Target, a bacterial phasin family protein: MLQRNMEPVILHRNKIPNLPSSKEITMVVDLFSKALETPKTLPQPLVKANKLFVENMEKLLVLQMNSLKSYLDIGLNQMRAAAEITDLQSLQDFYKRQAEIAQTVQQKLMSDAKVMSEMATRFKTEMDGLTKATLEDVLPKAA

Starting design, a 73-residue minibinder: SISKGPKIIILIQQIGRNAIVAEKIKPIIKRLKEEKDDDDDDNDKIIESLEDTLEAAEKENTILAKAIIRLAS

Structure prediction before any mutation:
């Protein structure tokens, strides 16, 4: 059985910031205080953005949990089938079944990746729409 | 990230299945070798096929272990 490894998704390393000093904490508090003096429209976009983020993360988590359960069930059932091998015929039957399941799993991996990509695209579109709506709210006041 | 988790689980499960298959093949090979006095050329072909399958399962597990390490790094 020849299995080509899937090319791994490259994770960009994010730098972990150092803990802030007392001067940095004071500057952050000052910046937050100045932000509170801004027009009320800015707090509303932040609240909406947080809600949108949580909603999309919830959808993503449910998809991941359902997919994980499905992969686990498939793999455990095939482990049970392997444990029932007693002769050449049952060995050949096991490998025939495993080849069929491998094709199904590969198709599911591709489908799950596509759904994930579509979720990311939809989330970006929702965030862009929120940004545009915020700008339109500010622009009519300036006119 | 998200696509890595299911792939790693699938590879771990394949390693487990290969290990189970190997443990089931060994007694079949032993029994067929004990029956070899019958001058049965079909048994020799079956034994060779089973030994090849055992070797392939062990080689695959080495490849799968390396793939898991690569995905997890």
């Amino acid at each position: 059985m020849l299995q080509r490894n899937m090319e791994p998704v490259i994770l960009h390393r994010n730098k972990i910031p150092n803990l802030p000093s007392s001067k940095e904490i004071t500057m952050v508090v000052d910046l937050f205080s100045k932000a509170l003096e801004t027009p009320k429209t800015l707090p509303q976009p932040l609240v909406k953005a947080n809600k949108l983020f949580v909603e999309n993360m919830e959808k993503l988590l449910v998809l991941q949990m359902n997919s994980l359960k499905s992969y686990l069930d498939i793999g455990l059932n095939q482990m049970r089938a392997a444990a029932e091998i007693t002769d050449l015929q049952s060995l050949q039957d096991f490998y025939k079944r495993q080849a069929e399941i491998a094709q199904t799993v590969q198709q599911k991996l591709m489908s799950d990746a596509k759904v994930m990509s579509e979720m990311a695209t939809r989330f970006k579109t929702e965030m862009d729409g929120l940004t545009k709506a915020t700008l339109e709210d500010v622009l009519p006041k300036a006119a | 990230s998200i696509s890595k988790g299911p792939k790693i689980i699938i590879l771990i499960q394949q390693i487990g299945r290969n290990a189970i298959v190997a443990e089931k093949i060994k007694p079949i090979i032993k029994r067929l070798k004990e029956e070899k006095d019958d001058d049965d050329d079909d048994n020799d072909k079956i034994i060779e096929s089973l030994e090849d399958t055992l070797e392939a399962a062990e080689k695959e597990n080495t490849i799968l272990a390396k793939a898991i390490i690569r995905l997890a790094s």

The site is a mostly helical, largely hydrophobic surface running from target Q64 to A120, with a loop at I85, T86 and D87. The binder lays its first helix along it, with its second helix nearby. All structures and binding outcomes here come from computation, not experiment. Each step mutates the parent, the best design so far, and is compared with it.

## Step 1: Q14A

What happens when Q14, in the binder's first helix, shrinks to alanine?

Result: Q14A is predicted to be strongly deleterious, and the parent stays. Q14 only grazes target Q98, yet without it the binder cannot be placed reliably. So slight a contact does not explain so large a loss.

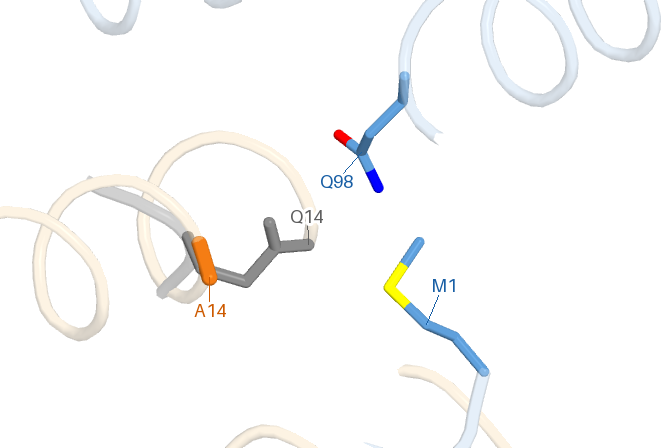
Q14A overlaid on the parent's pose, with the old side chain gray, the new one orange, and target M1 and Q98 blue. Only one of the repeated predictions is pictured each time, with dashes for its possible hydrogen bonds; the text goes by what most predictions agree on, which may be fewer bonds.

## Step 2: R17T

How does a short threonine fare in place of R17, midway along that helix?

Result: The R17T variant is expected to be a stronger binder and becomes the parent. Arginine lies against target Q78, M79 and F94 and hydrogen-bonds to Q98; threonine keeps only F94. The binder shifts, so that its I9 meets target L72 and its Q13 hydrogen-bonds to the L72 backbone, while its I2 and Q13 leave target M116 and M79, respectively. Removing a long, charged side chain may let the helix settle better.

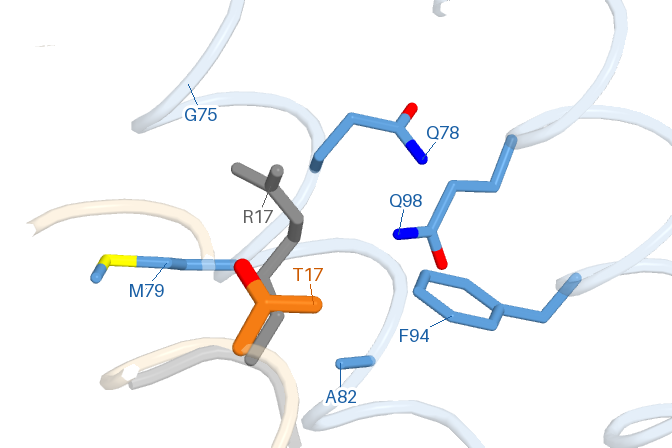
R17T with target Q78, M79, F94 and Q98.

## Step 3: I20L and I46K

What follows from pairing I20L in the first helix with I46K in the second?

Result: The pair is predicted to be neutral and is not kept. L20 retains target A82 and A83 but loses M79. K46 touches target L88 as isoleucine does, perhaps through the hydrocarbon part of its side chain.

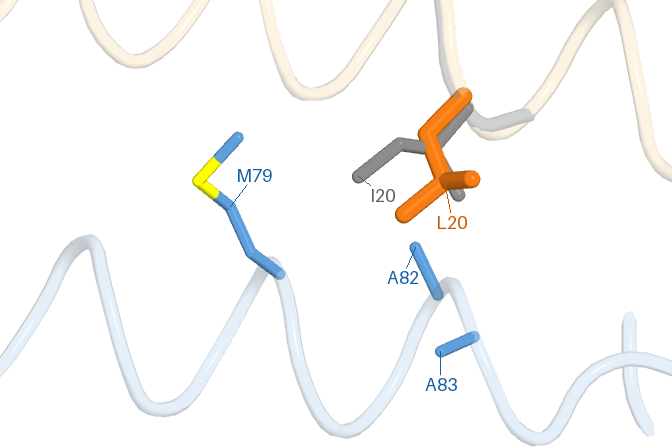
I20L with target M79, A82 and A83.

## Step 4: Q13H

What does histidine do at position 13 of the first helix?

Result: Q13H leaves predicted binding about the same, so glutamine stays. The ring gives up the hydrogen bond to the target L72 backbone, keeps G75, and rests against L72 and M79, while binder I9 gains target Y71. The added packing may offset the lost bond.

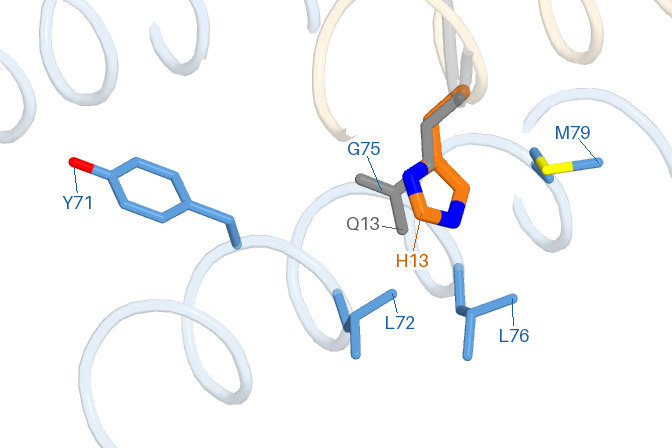
Q13H with target Y71, L72, G75 and M79.

## Step 5: L50I

How does the second helix respond when L50 becomes its isomer, isoleucine?

Result: No real change in binding is expected from L50I, which is set aside. Leucine brushes target L88 and L91, whereas isoleucine sits against L88 alone, a modest rearrangement of hydrophobic contact.

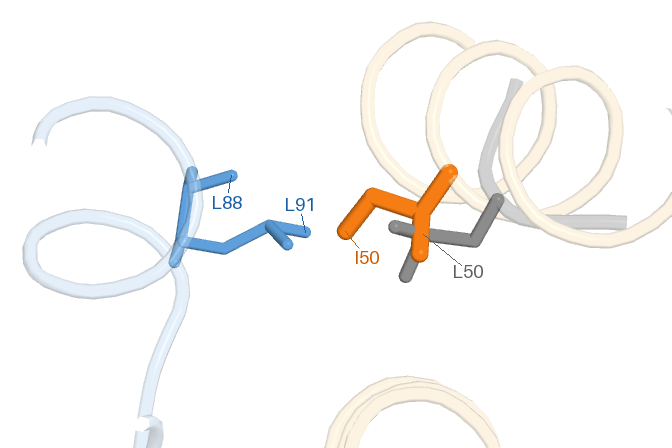
L50I with target L88 and L91.

## Step 6: I10K

What is the effect of lysine at position 10 of the first helix?

Result: I10K is predicted to be deleterious and is dropped. Isoleucine nestles against target Y71 and L109, but lysine finds no lasting partner. The binder moves, its T17 losing target F94 as its L50 gains L88. This hydrophobic patch probably offers little to a charged side chain.

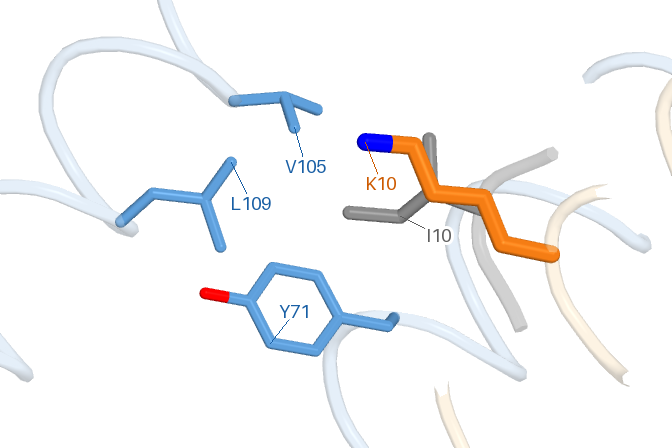
I10K with target Y71, V105 and L109.

## Step 7: L11N

What if the neighboring L11 becomes a polar asparagine?

Result: L11N is predicted to be beneficial and joins R17T in the parent. Neither side chain is in sustained contact with the target, so contacts do not account for the gain. The pose shifts, suggesting an indirect effect.

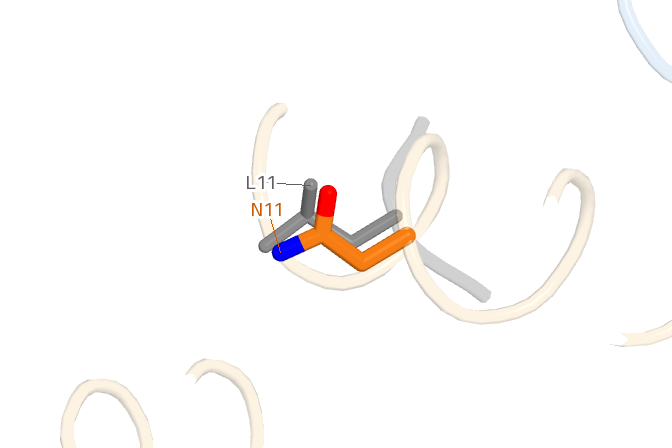
L11N, with no target residue close enough to draw.

## Step 8: R31F

How does phenylalanine compare with R31, late in the first helix?

Result: A weaker binder is expected from R31F, so arginine stays. R31 hydrogen-bonds to the backbone of target T86. The phenyl ring cannot donate such a bond and finds no stable contact in exchange, which likely explains the loss.

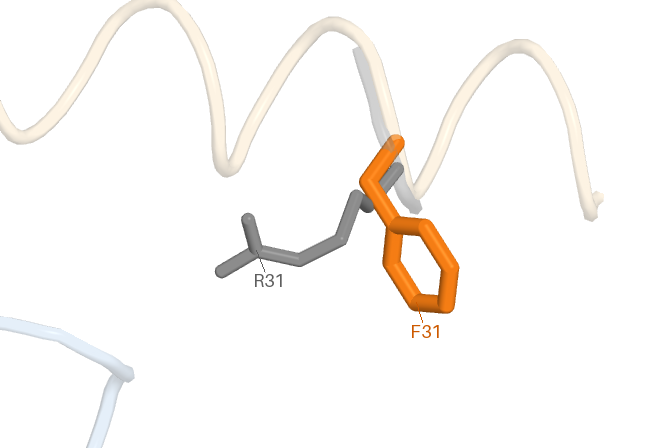
R31F with the parent overlaid on the new pose, and no target residue near enough to show.

## Step 9: Q13R and V21I

What do Q13R and V21I, both in the first helix, do together?

Result: The double mutant is expected to be a much weaker binder and is discarded. R13 loses both the hydrogen bond and the packing with target L72, keeps G75 and gains L76. I21 retains target F94 and Y95, and the pose shifts. A charge amid hydrophobic residues or crowding at position 21 could be responsible, but the two are not separated.

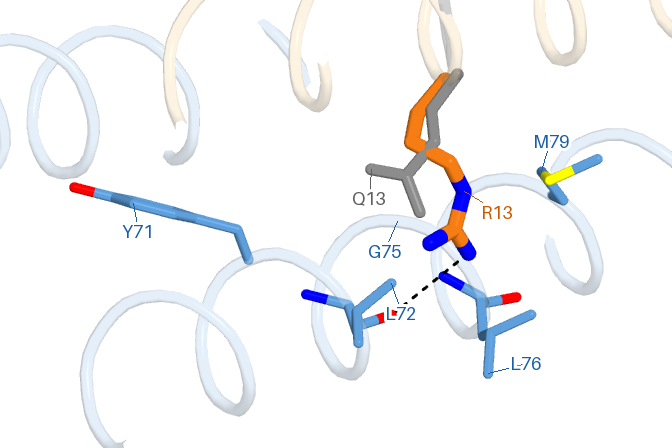
Q13R with target L72, G75 and L76, the parent overlaid on the new pose.

## Step 10: I10P and I20L

What comes of combining I10P with I20L in the first helix?

Result: Together they are predicted to be strongly deleterious, and neither is kept. P10 loses isoleucine's contacts with target Y71, V105 and L109, binder P6 loses Y71, and L20 again lets go of target M79. Proline, which disrupts helices, is the likelier cause because I20L belongs to a neutral pair in step 3, though neither is tested alone.

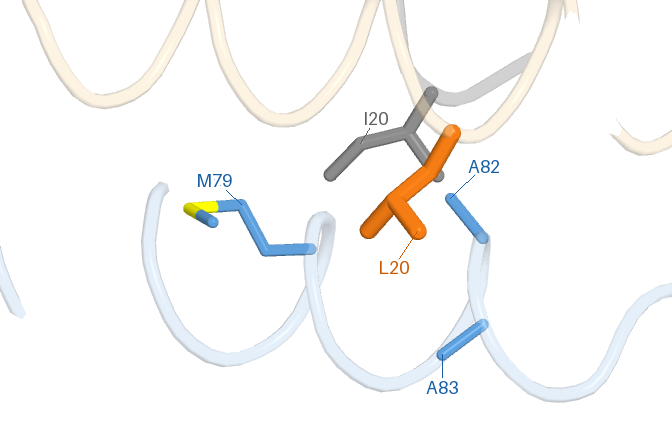
I20L with target M79, A82 and A83.

## Step 11: I2V

What does shortening I2 to valine do in the binder's N-terminal loop?

Result: I2V is predicted to be neutral, and the parent stands. Isoleucine touches target Q64 and M116 in this parent, while valine reaches only Q64. That M116 contact appears to contribute little.

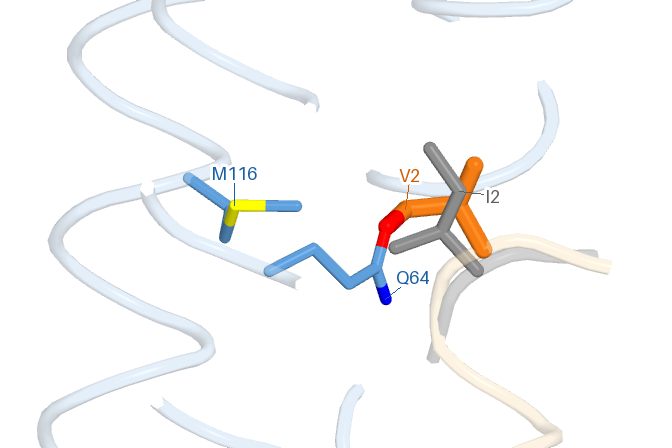
I2V with target Q64 and M116, the parent overlaid on the new pose.

## Step 12: T53M

How does a longer methionine fare in place of T53 in the second helix?

Result: Predicted binding hardly moves with T53M, so threonine remains. Both side chains lean on target Y95, and binder I28 picks up target L88. Extra hydrophobic length here brings no evident benefit.

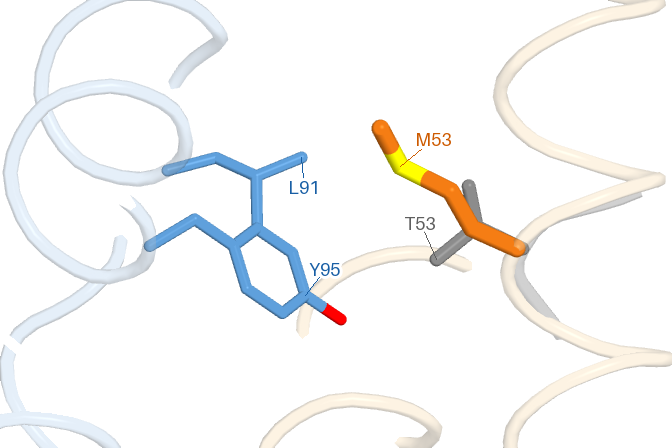
T53M with target L91 and Y95.

## Step 13: G16L

What happens when G16, in the first helix, gains a leucine side chain?

Result: The G16L variant is expected to bind about as well as the parent and is not adopted. Leucine turns a glancing contact with target M79 into a full one. There seems to be room here, but little reward for filling it.

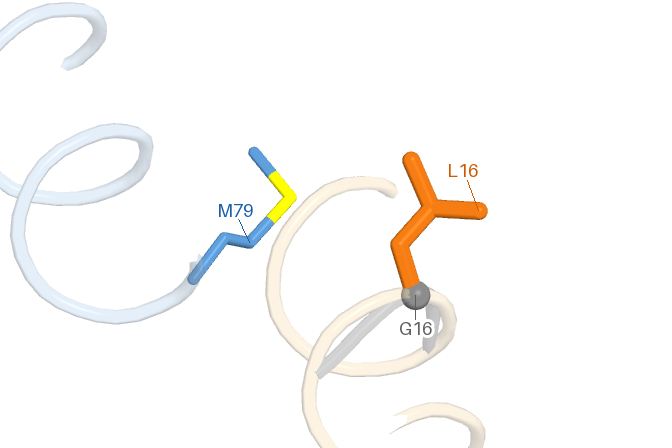
G16L with target M79, the parent overlaid on the new pose.

## Step 14: K24L

What is the effect of replacing K24 in the first helix with leucine?

Result: K24L is predicted to be strongly deleterious, and lysine stays. K24 lies along target A83 and I85 and hydrogen-bonds to the A83 backbone, where a target helix ends. With leucine, no dependable binding arrangement emerges. Exposed carbonyls at a helix end suit a positive donor, so lysine plausibly acts as an anchor.

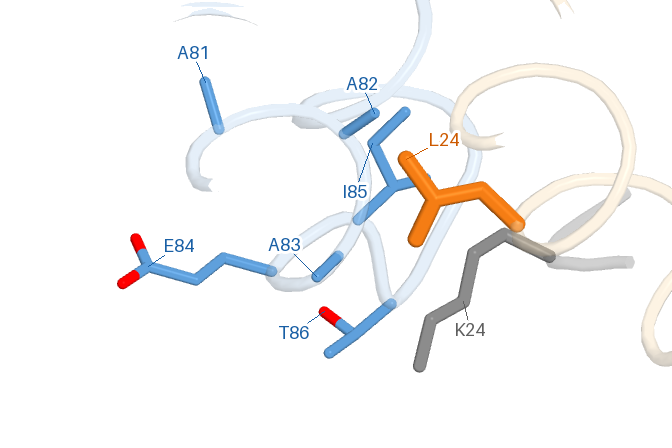
K24L overlaid on the parent's pose, near target A82, A83, E84 and I85.

## Step 15: R31Y

How does tyrosine, an aromatic with a hydroxyl group, fare at position 31?

Result: R31Y is expected to give a weaker binder and is dropped. Like phenylalanine, it loses the bond to the target T86 backbone and makes no persistent contact. Its hydroxyl could donate a bond, but presumably lacks arginine's flexible reach.

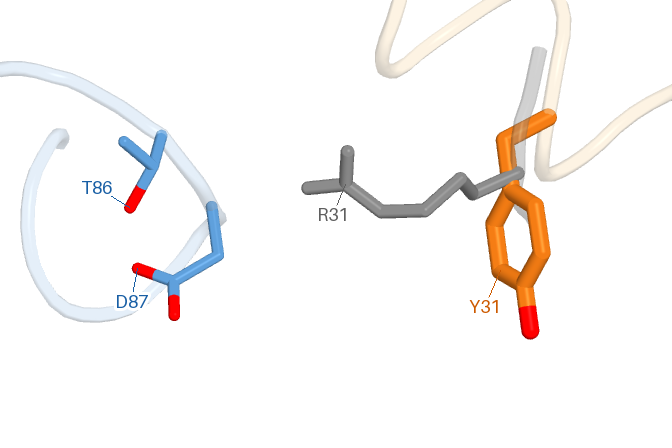
R31Y with target T86 and D87.

## Step 16: I2F and Q13L

What follows when I2F in the N-terminal loop accompanies Q13L in the first helix?

Result: This variant is expected to be a stronger binder and becomes the parent. Where I2 touches target Q64 and M116, F2 covers M116, S117 and A120, and its backbone hydrogen-bonds to Q64. L13 gives up the hydrogen bond to target L72, keeps its packing with L72 and G75, and adds L76. Broader hydrophobic contact may explain the gain, but neither mutation can be credited alone.

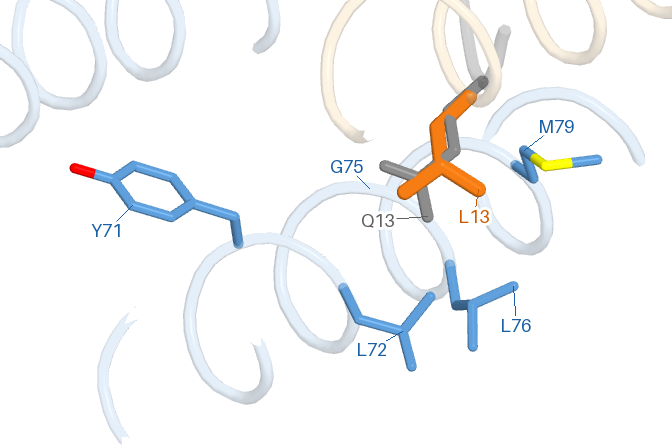
Q13L with target L72, G75 and L76.

## Step 17: K24R

What does arginine do in place of K24?

Result: K24R is predicted to be neutral, so lysine is retained. Arginine leaves target A83, stays against I85 and moves the hydrogen bond to the I85 backbone. Taken with K24L, this suggests that a long, positive donor matters more than its exact partner.

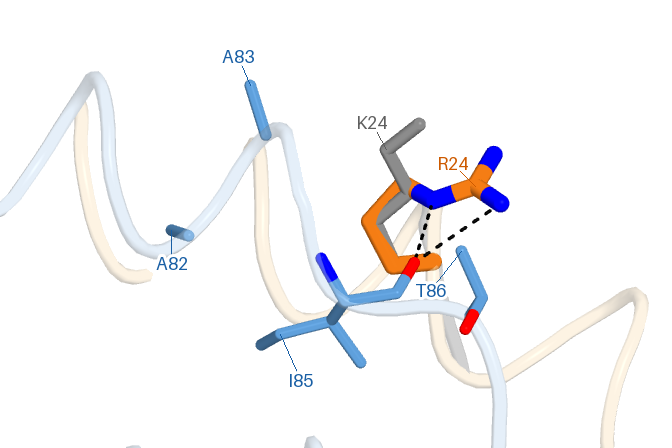
K24R with target A83 and I85, the parent overlaid on the new pose.

## Step 18: I9V

What happens when I9, early in the first helix, is trimmed to valine?

Result: Binding is expected to be essentially unchanged by I9V, and the parent stays. Both side chains contact target L68 and L72, so the extra carbon seems dispensable.

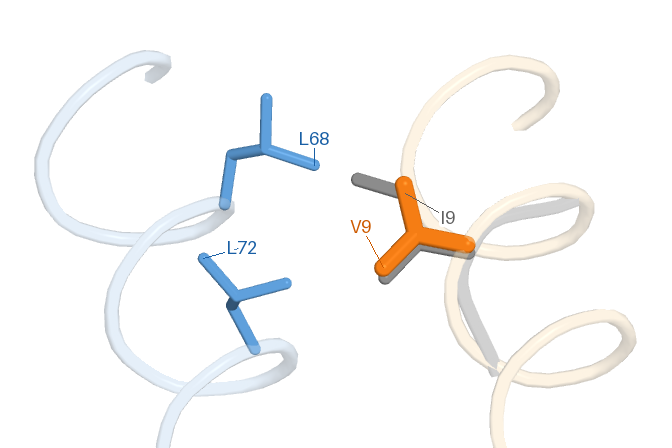
I9V with target L68 and L72, the parent overlaid on the new pose.

## Step 19: A57L

How does enlarging A57 to leucine affect binding from the second helix?

Result: A57L is predicted to make little difference and is not kept. Alanine has no regular contact with the target, and leucine only skims target Y95, probably too lightly to matter.

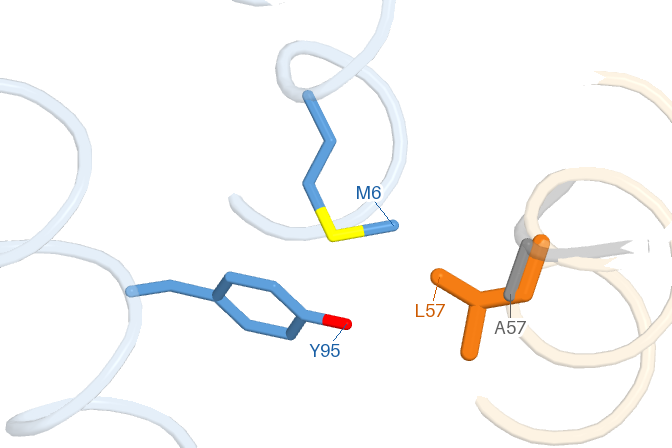
A57L with target M6 and Y95, the parent overlaid on the new pose.

## The final design

The best design carries I2F, L11N, Q13L and R17T. It is expected to be a much stronger binder than the start, and its interface is predicted with confidence.

Final sequence: SFSKGPKIIINILQIGTNAIVAEKIKPIIKRLKEEKDDDDDDNDKIIESLEDTLEAAEKENTILAKAIIRLAS

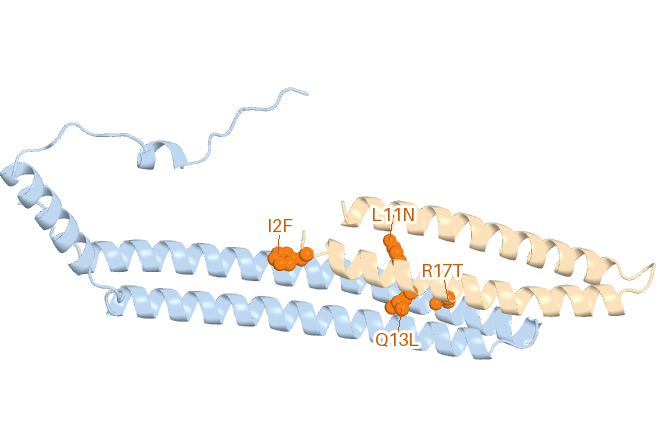
The final complex, with the target pale blue, the binder pale orange and the mutated side chains as orange spheres.

## What the target wants

The predictions favor a helix with a hydrophobic face. Binder I10 against target Y71, V105 and L109 appears central, flanked by isoleucine or valine at position 9 against target L68 and L72. Binder I20 meets target M79, A82 and A83, and binder V21 meets target F94 and Y95. Phenylalanine at 2 and leucine at 13 are favored as a pair, threonine is preferred to arginine at 17, and asparagine to leucine at 11, away from the interface.

The predictions also favor polar anchors: glutamine at 14, which hydrogen-bonds to target Q98 in the final model, and lysine or arginine at 24 and arginine at 31, which bond to the backbone in and beside the target's loop.

They argue against lysine at 10, alanine at 14, leucine at 24, phenylalanine or tyrosine at 31, and the pairs Q13R with V21I and I10P with I20L. Added bulk at 16, 53 or 57 brings no predicted gain.